Student: What is the target, and where does the binder sit?

Tutor: It is a peptide ABC transporter permease from Erythrobacteraceae, possibly just one domain. The binder, a nanobody, lies along an exposed strand and against neighboring helices. Every structure and binding outcome here comes from computation rather than measurement.

Student: The target sequence is: MQTAPLDNVVHANLRLRRAYGPQYGDPAGQVEILLPEIAQVQREFPILFTRDADGAAVPIAILGLEPHESLFARDDYWDARYVPALMQKGPFLLGKSDSDDPAVHIILDHPKVTEDEQASDALFLKHGGHAPALESALESLRMIHSSLQSTRQMARALDEAGLIQPLSLNVQVSDTKAIKFDNFHAIMPEALRRLENAKLGELNQQGFLQSAILIAHSLGNMNDLVRRKRMHED

The starting nanobody is: QVQLVESGGGLVQPGGSLRLSCAASGFTISKYAMTWVRQAPGKGPEWIAVIWGYITFQRTDSTKGRFTISRDNAKNTLYLQMTSLKPEDTALYYCAKIDGGSLVMDYRGPGTQVTVSS

Structure prediction before any mutation:
């Protein structure tokens, strides 16, 4: 992995490939999501939880029904209105800075980095300012950095409230094939109905009740995933 | 006109099995998400499983794989196969039709009582 501080002179000719999919370094199967993007994600993606090594709940969007699958990446095209922040940031990272804000770095050997002008967007305008594609990516990178802790706080609060429950998911993808998932947790709408009044008020004051409702109702998007999968398997 | 009627409950000894049925009329169950929910005395409702199109969701904590949701589209009937029953499974079990767009229960049946006692 070859990284360098992003520089509008050194990297003036670099471009961002307009392509999505695991072959371009994008997440497959699932992607971690941040609190500020939940409202956009729930419109098109099921939101579930995994658990990290410490047992903490981690909110994720489901992108595919098999390992390394992305049902929204078709012919390099992203077939959804929203691109999750961890994908939208592209080849950019925040690097450490000794004195000030983290410095932006670029992964030079990233599959989305190119000098080819076809099907790509410039990083920099001719005067050295940020082109729209770069600014979009940096907005996502900043959101990830600024919201990681609040996302963890939300997930912990929802988990402590008993809303995040383990489930088994079975998907019939053809007449002869079914896929089973055992490592996920979800917020089911019925779990919200079990909340005690005091806990309901606490979650609402923290702003997490809105998140819980959106996450629970995101499960309606599972049928669209299965529809996409069955279309691919025919 | 929409109606859901559960049956198959009753008194059973620990370790026993029951098959609950939910006969639907006034709509076609295969067109909707269908769920089994239970409510123990003094507790709120607890979802068990959902069947929706080609998908089933089943909780794995409280039932620990002992319960299986299924449906028979020709009979317009939803089932819950319950095995290795325990006293903590004692509850009113009901089925419900879920509005897929809102994930809100549209209709529920009156339920069938399951009592697990030695």

How do they meet?

Tutor: Numbering each chain sequentially, the binder's CDR2 and adjoining framework pair backbone to backbone with the target strand from P166 to Q172. CDR3 reaches target E190 and H217. Each round edits the best design so far, the parent sequence.

Student: Round one swaps Y to G at position 54, T to I at 56 and M to P at 105. Binder Y54 rests against target Q172, V226 and R230, T56 pairs with target N170, and M105 touches target E190. Is this a downgrade?

Tutor: Yes, a predicted downgrade. The backbone bonds survive and binder I55 gains target V171, but G54 loses the ring's packing and P105 only grazes target R193. Lost packing is a plausible cause.

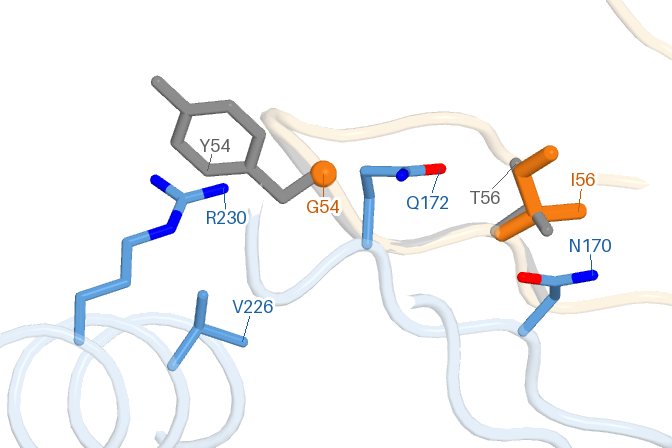
Y to G at 54 and T to I at 56, with old side chains gray, new ones orange, and target N170, Q172, V226 and R230 blue. Each close-up shows one of several predicted models, with close polar atoms joined by dashes; a bond that most other predictions lack is treated as absent in the text.

Student: Round two swaps W to T at position 52 and T to I at 56. W52 lies against target G220 and N223, and T56 pairs with target N170. Would the binder lose grip?

Tutor: Yes, its predicted grip loosens. I56 keeps the backbone bond, while T52 hardly reaches target N223. Threonine may be too short to replace tryptophan.

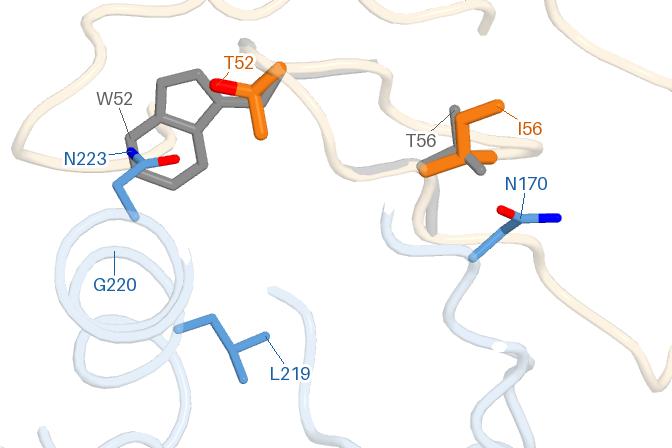
W to T at 52 and T to I at 56, near target N170, L219, G220 and N223.

Student: Suppose we swap Y to G at position 54, Q to T at 58 and M to R at 105. Q58 pairs with target S168, and the others have their starting contacts. What happens?

Tutor: Predicted binding weakens greatly. T58 keeps its backbone bond, but the tyrosine's packing disappears, and R105 sits near the similarly positive target R193 without a compensating salt bridge. Either could contribute.

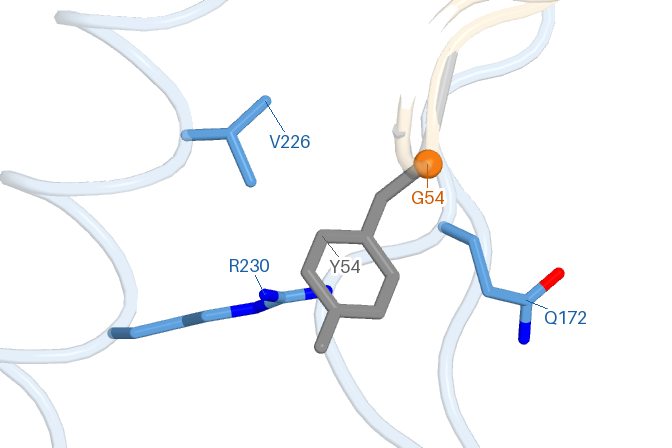
Y to G at 54, beside target Q172, V226 and R230.

Student: Round four swaps Q to T at position 58, G to K at 101 and S to T at 102. Q58 pairs with target S168, G101 has no stable contact, and S102 grazes target H217. Is that a step down?

Tutor: No, a predicted upgrade, and it becomes the parent sequence. T102 makes a backbone hydrogen bond with target H217, and binder F57 gains target L167, while K101 finds no steady partner. T58 stays paired. The new bond may help, as may threonine's preference for strands, but no swap is isolated.

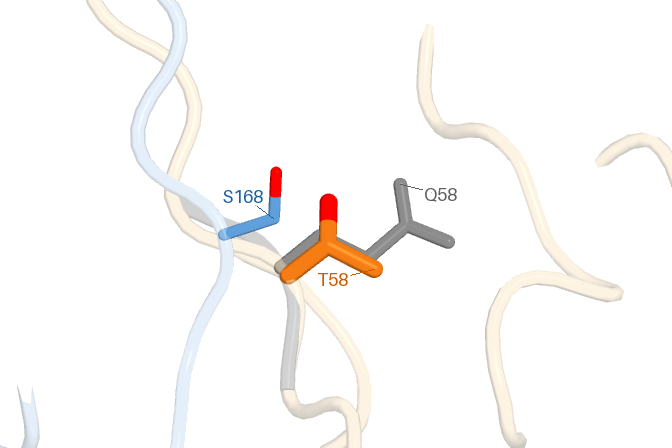
Q to T at 58, opposite target S168.

Student: Round five swaps G to N at position 53 and M to R at 105. In this parent they only brush target N223 and E190, respectively. Would the grip loosen?

Tutor: No, it is predicted to tighten, and both swaps carry forward. N53 hydrogen-bonds to target N223. R105 now forms a salt bridge with target E190 and lies against target R193, despite their like charges. These polar links may outweigh some packing lost elsewhere.

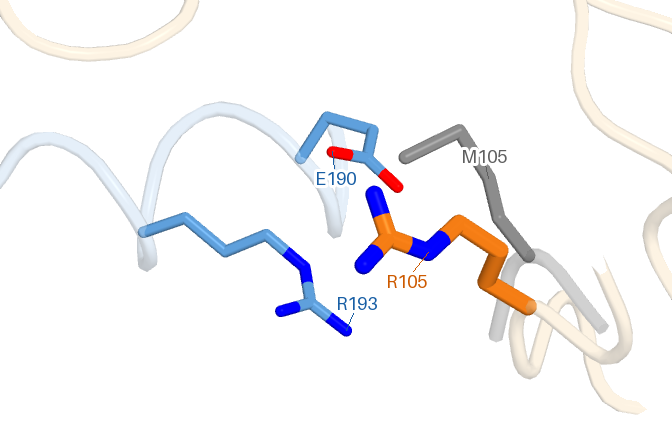
M to R at 105, with target E190 and R193.

Student: What if we swap V to I at position 50 and L to V at 103? V50 touches target M188, and L103 nestles against target P189, L219 and G220.

Tutor: Binding is expected to weaken sharply. I50 only skims target M188, and V103 leaves the leucine's patch, just grazing target H217. Binder G44, W47 and F57 also lose contacts. Even these conservative swaps seem to disturb the hydrophobic fit.

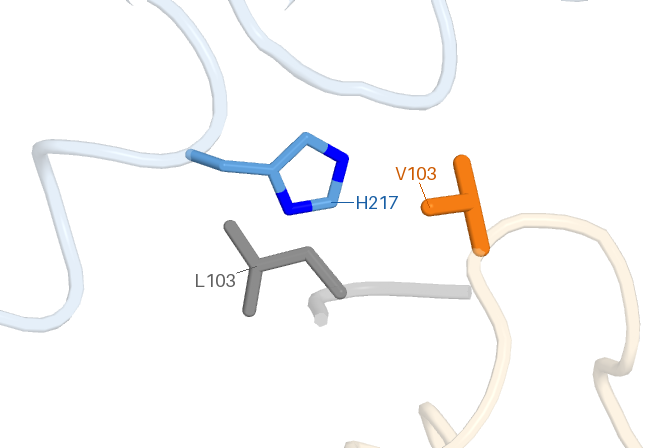
L to V at 103 near target H217, with the old binder laid onto the new pose.

Student: Round seven swaps V to K at position 50, I to V at 55 and L to M at 103. V50 and L103 sit as just described, and I55 touches target M222 and V226. Should we call it a downgrade?

Tutor: Yes, a large one in the prediction. K50 keeps target M188 and adds a salt bridge with target E190, but V55 loses target V226 and M103 shifts to target H217. The added charge pair apparently cannot repay the lost packing.

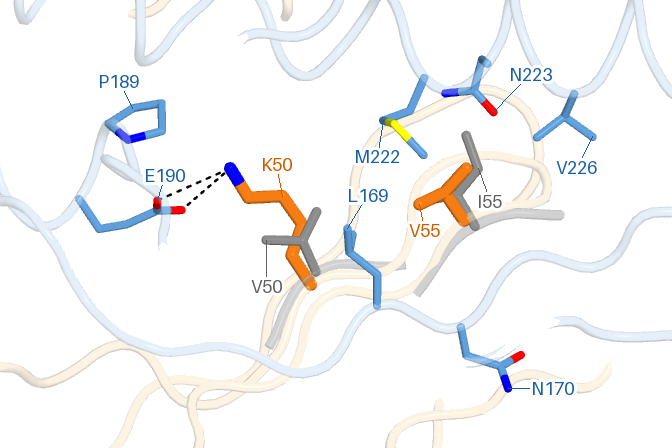
V to K at 50 and I to V at 55, with target residues including E190, M222 and V226.

Student: Round eight swaps T to V at position 56, F to P at 57 and R to Y at 59. T56 pairs with target N170, F57 contacts target L167, L169, M188 and L219, and R59 brushes target Q165 through L167. Would it lose its hold?

Tutor: Yes, the predicted hold is far weaker. The variant cannot be placed reliably, so its contacts are unknown. Proline is a reasonable suspect, since it removes the aromatic ring and suits strands poorly.

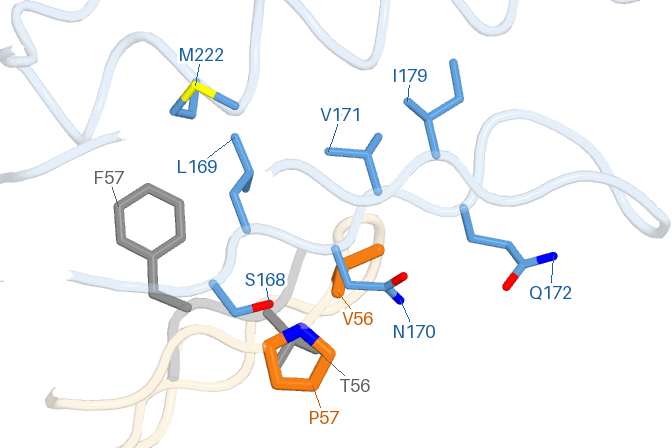
F to P at 57 and T to V at 56, laid onto the parent's pose beside target S168 through Q172, I179 and M222.

Student: Suppose we introduce Y to L at position 54 and T to V at 58. Y54 covers target Q172, V226 and R230, and T58 pairs with target S168. How does binding respond?

Tutor: It is predicted to drop steeply. Both new residues keep those partners, and packing elsewhere shows gains as well as losses, so the contacts do not readily explain this.

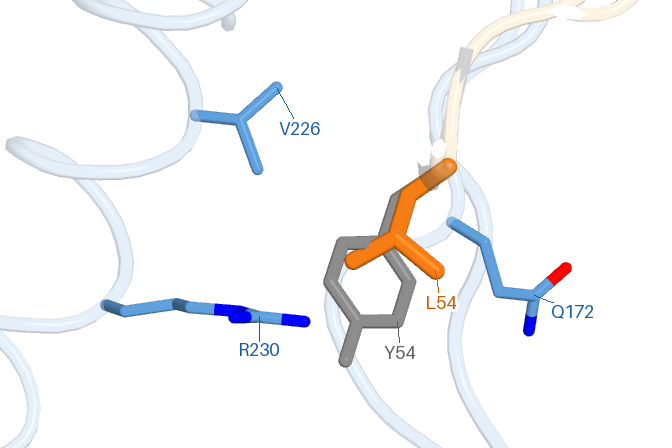
Y to L at 54, alongside target Q172, V226 and R230.

Student: Round ten swaps Y to N at position 54 and T to K at 102. Y54 has those same partners, and T102 bonds to target H217. Is it worse than the parent sequence?

Tutor: Yes, far worse as modelled. N54 keeps target Q172 but loses V226 and R230, and K102 has no lasting contact. Binder V50 and F57 also lose target M188. Losses in both loops probably add up.

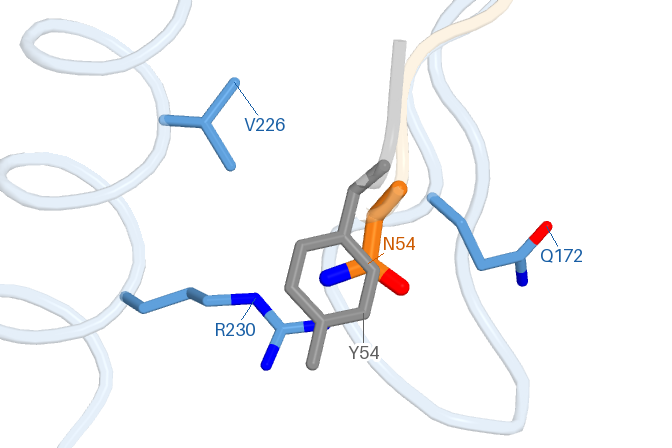
Y to N at 54, shown with target Q172, V226 and R230.

Student: Round eleven swaps I to Y at position 55 and R to Q at 105. I55 touches target M222 and V226, while R105 engages target E190 and R193. Would the grip slip?

Tutor: No, the predicted grip stays about the same, and the parent sequence is kept. Y55 adds target L169 and V171, while Q105 gives up the salt bridge. The gain and loss may cancel.

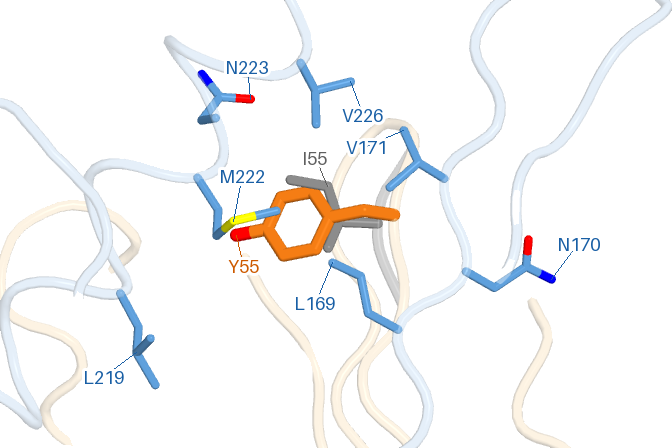
I to Y at 55, among target residues including L169, V171, M222 and V226.

Student: What would follow from T to S at position 56 and G to L at 100? T56 pairs with target N170, and G100 lightly touches target G220 and N223.

Tutor: Much weaker predicted binding. S56 stays paired and L100 reaches target P189, but binder G44, W47 and F57 lose contacts, and binder R59 approaches the like-charged target R194. Leucine's bulk may shift the binder, or serine may support the strand less well.

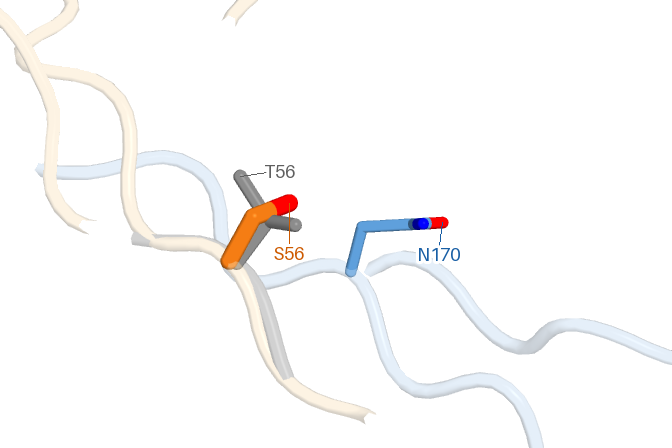
T to S at 56, opposite target N170.

Student: Round thirteen swaps R to I at position 59 and T to H at 102. R59 skims target Q165 through L167, and T102 bonds to target H217. Does that count as a downgrade?

Tutor: Yes, by prediction it does. I59 settles against target Q165 and M188, and H102 keeps the backbone bond. However, binder G44 and W47 lose their hydrogen bonds to target R194 and Q165, which may cost more than the new packing provides.

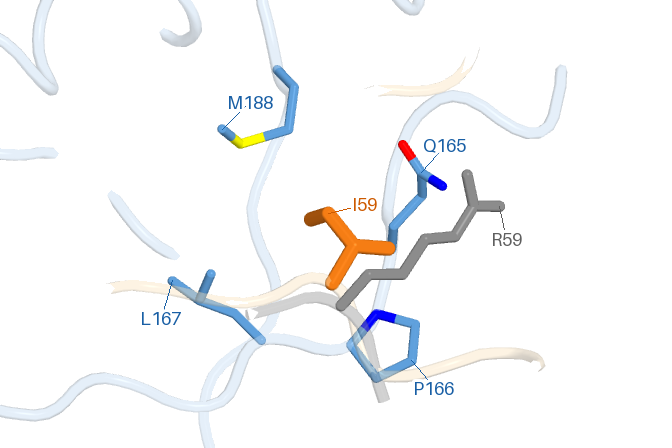
R to I at 59, near target Q165, P166, L167 and M188.

Student: Round fourteen swaps T to E at position 56, T to A at 58 and T to S at 102. These make backbone bonds with target N170, S168 and H217, respectively. Would the hold loosen?

Tutor: Yes, greatly, in the model. Those bonds all persist, though binder W47 loses target L167 and F57 loses target L219. Threonine's branching next to the backbone may help hold a shape that these replacements support less well.

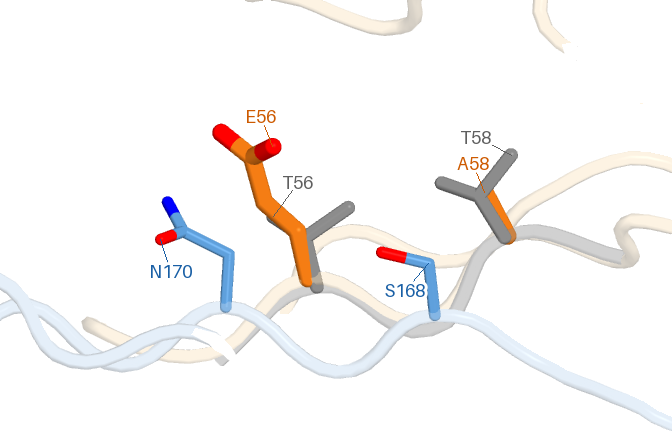
T to E at 56 and T to A at 58, facing target N170 and S168.

Student: Suppose we swap W to M at position 52, T to I at 56 and G to N at 100. W52 now only grazes target L219, M222 and N223, T56 pairs with target N170, and G100 brushes target G220 and N223. What happens to binding?

Tutor: It is predicted to improve, and all three swaps are kept. M52 and I56 have much the same contacts as their predecessors. N100 gains a backbone hydrogen bond with target N223, and binder K101 pairs with the backbone of target G220. Binder N53 and T102 lose their hydrogen bonds, though T102 now rests against target H217. A better seated CDR3 is a plausible reason, but no single swap can take the credit.

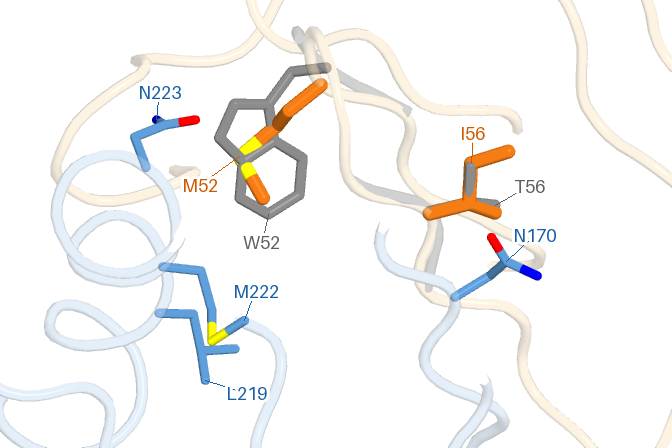
W to M at 52 and T to I at 56, with target N170, L219, M222 and N223.

Student: Which design is best overall?

Tutor: That one, which combines rounds four, five and fifteen. Its modelled interface is confident, and it is predicted to bind far better than the start. Its sequence is: QVQLVESGGGLVQPGGSLRLSCAASGFTISKYAMTWVRQAPGKGPEWIAVIMNYIIFTRTDSTKGRFTISRDNAKNTLYLQMTSLKPEDTALYYCAKIDNKTLVRDYRGPGTQVTVSS

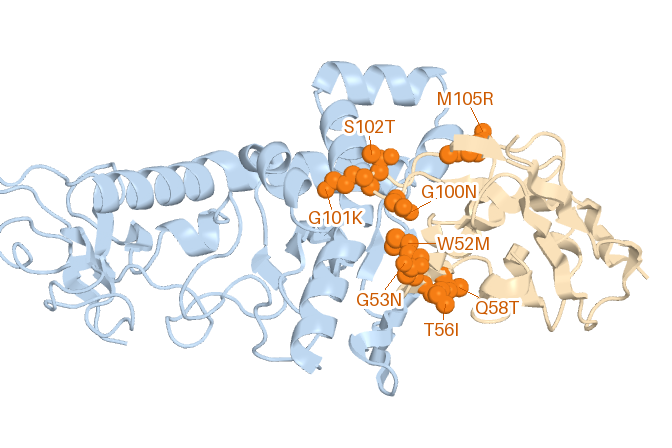
The final complex, with the target pale blue, the binder pale orange and side chains changed from the start as orange spheres.

Student: So what does this target want from a binder?

Tutor: The predictions favor backbone pairing with the target strand through binder positions 54, 56, 58 and 60. They favor tyrosine at 54, threonine or isoleucine at 56 and threonine at 58, with hydrophobic side chains at 55 and 57 covering target M222, V226, L167 and L169. Binder W47 and V50 cover target M188, and L103 fits against target P189 and L219. Around that core, they favor binder N100, K101 and T102 along the target helix from H217 to N223, and R105 when it reaches target E190.

They disfavor designs that shrink binder Y54, put proline in the paired strand, replace V50 and L103, or disturb the framework contacts of G44 and W47. Because the swaps always come in groups, each single-position preference remains an inference.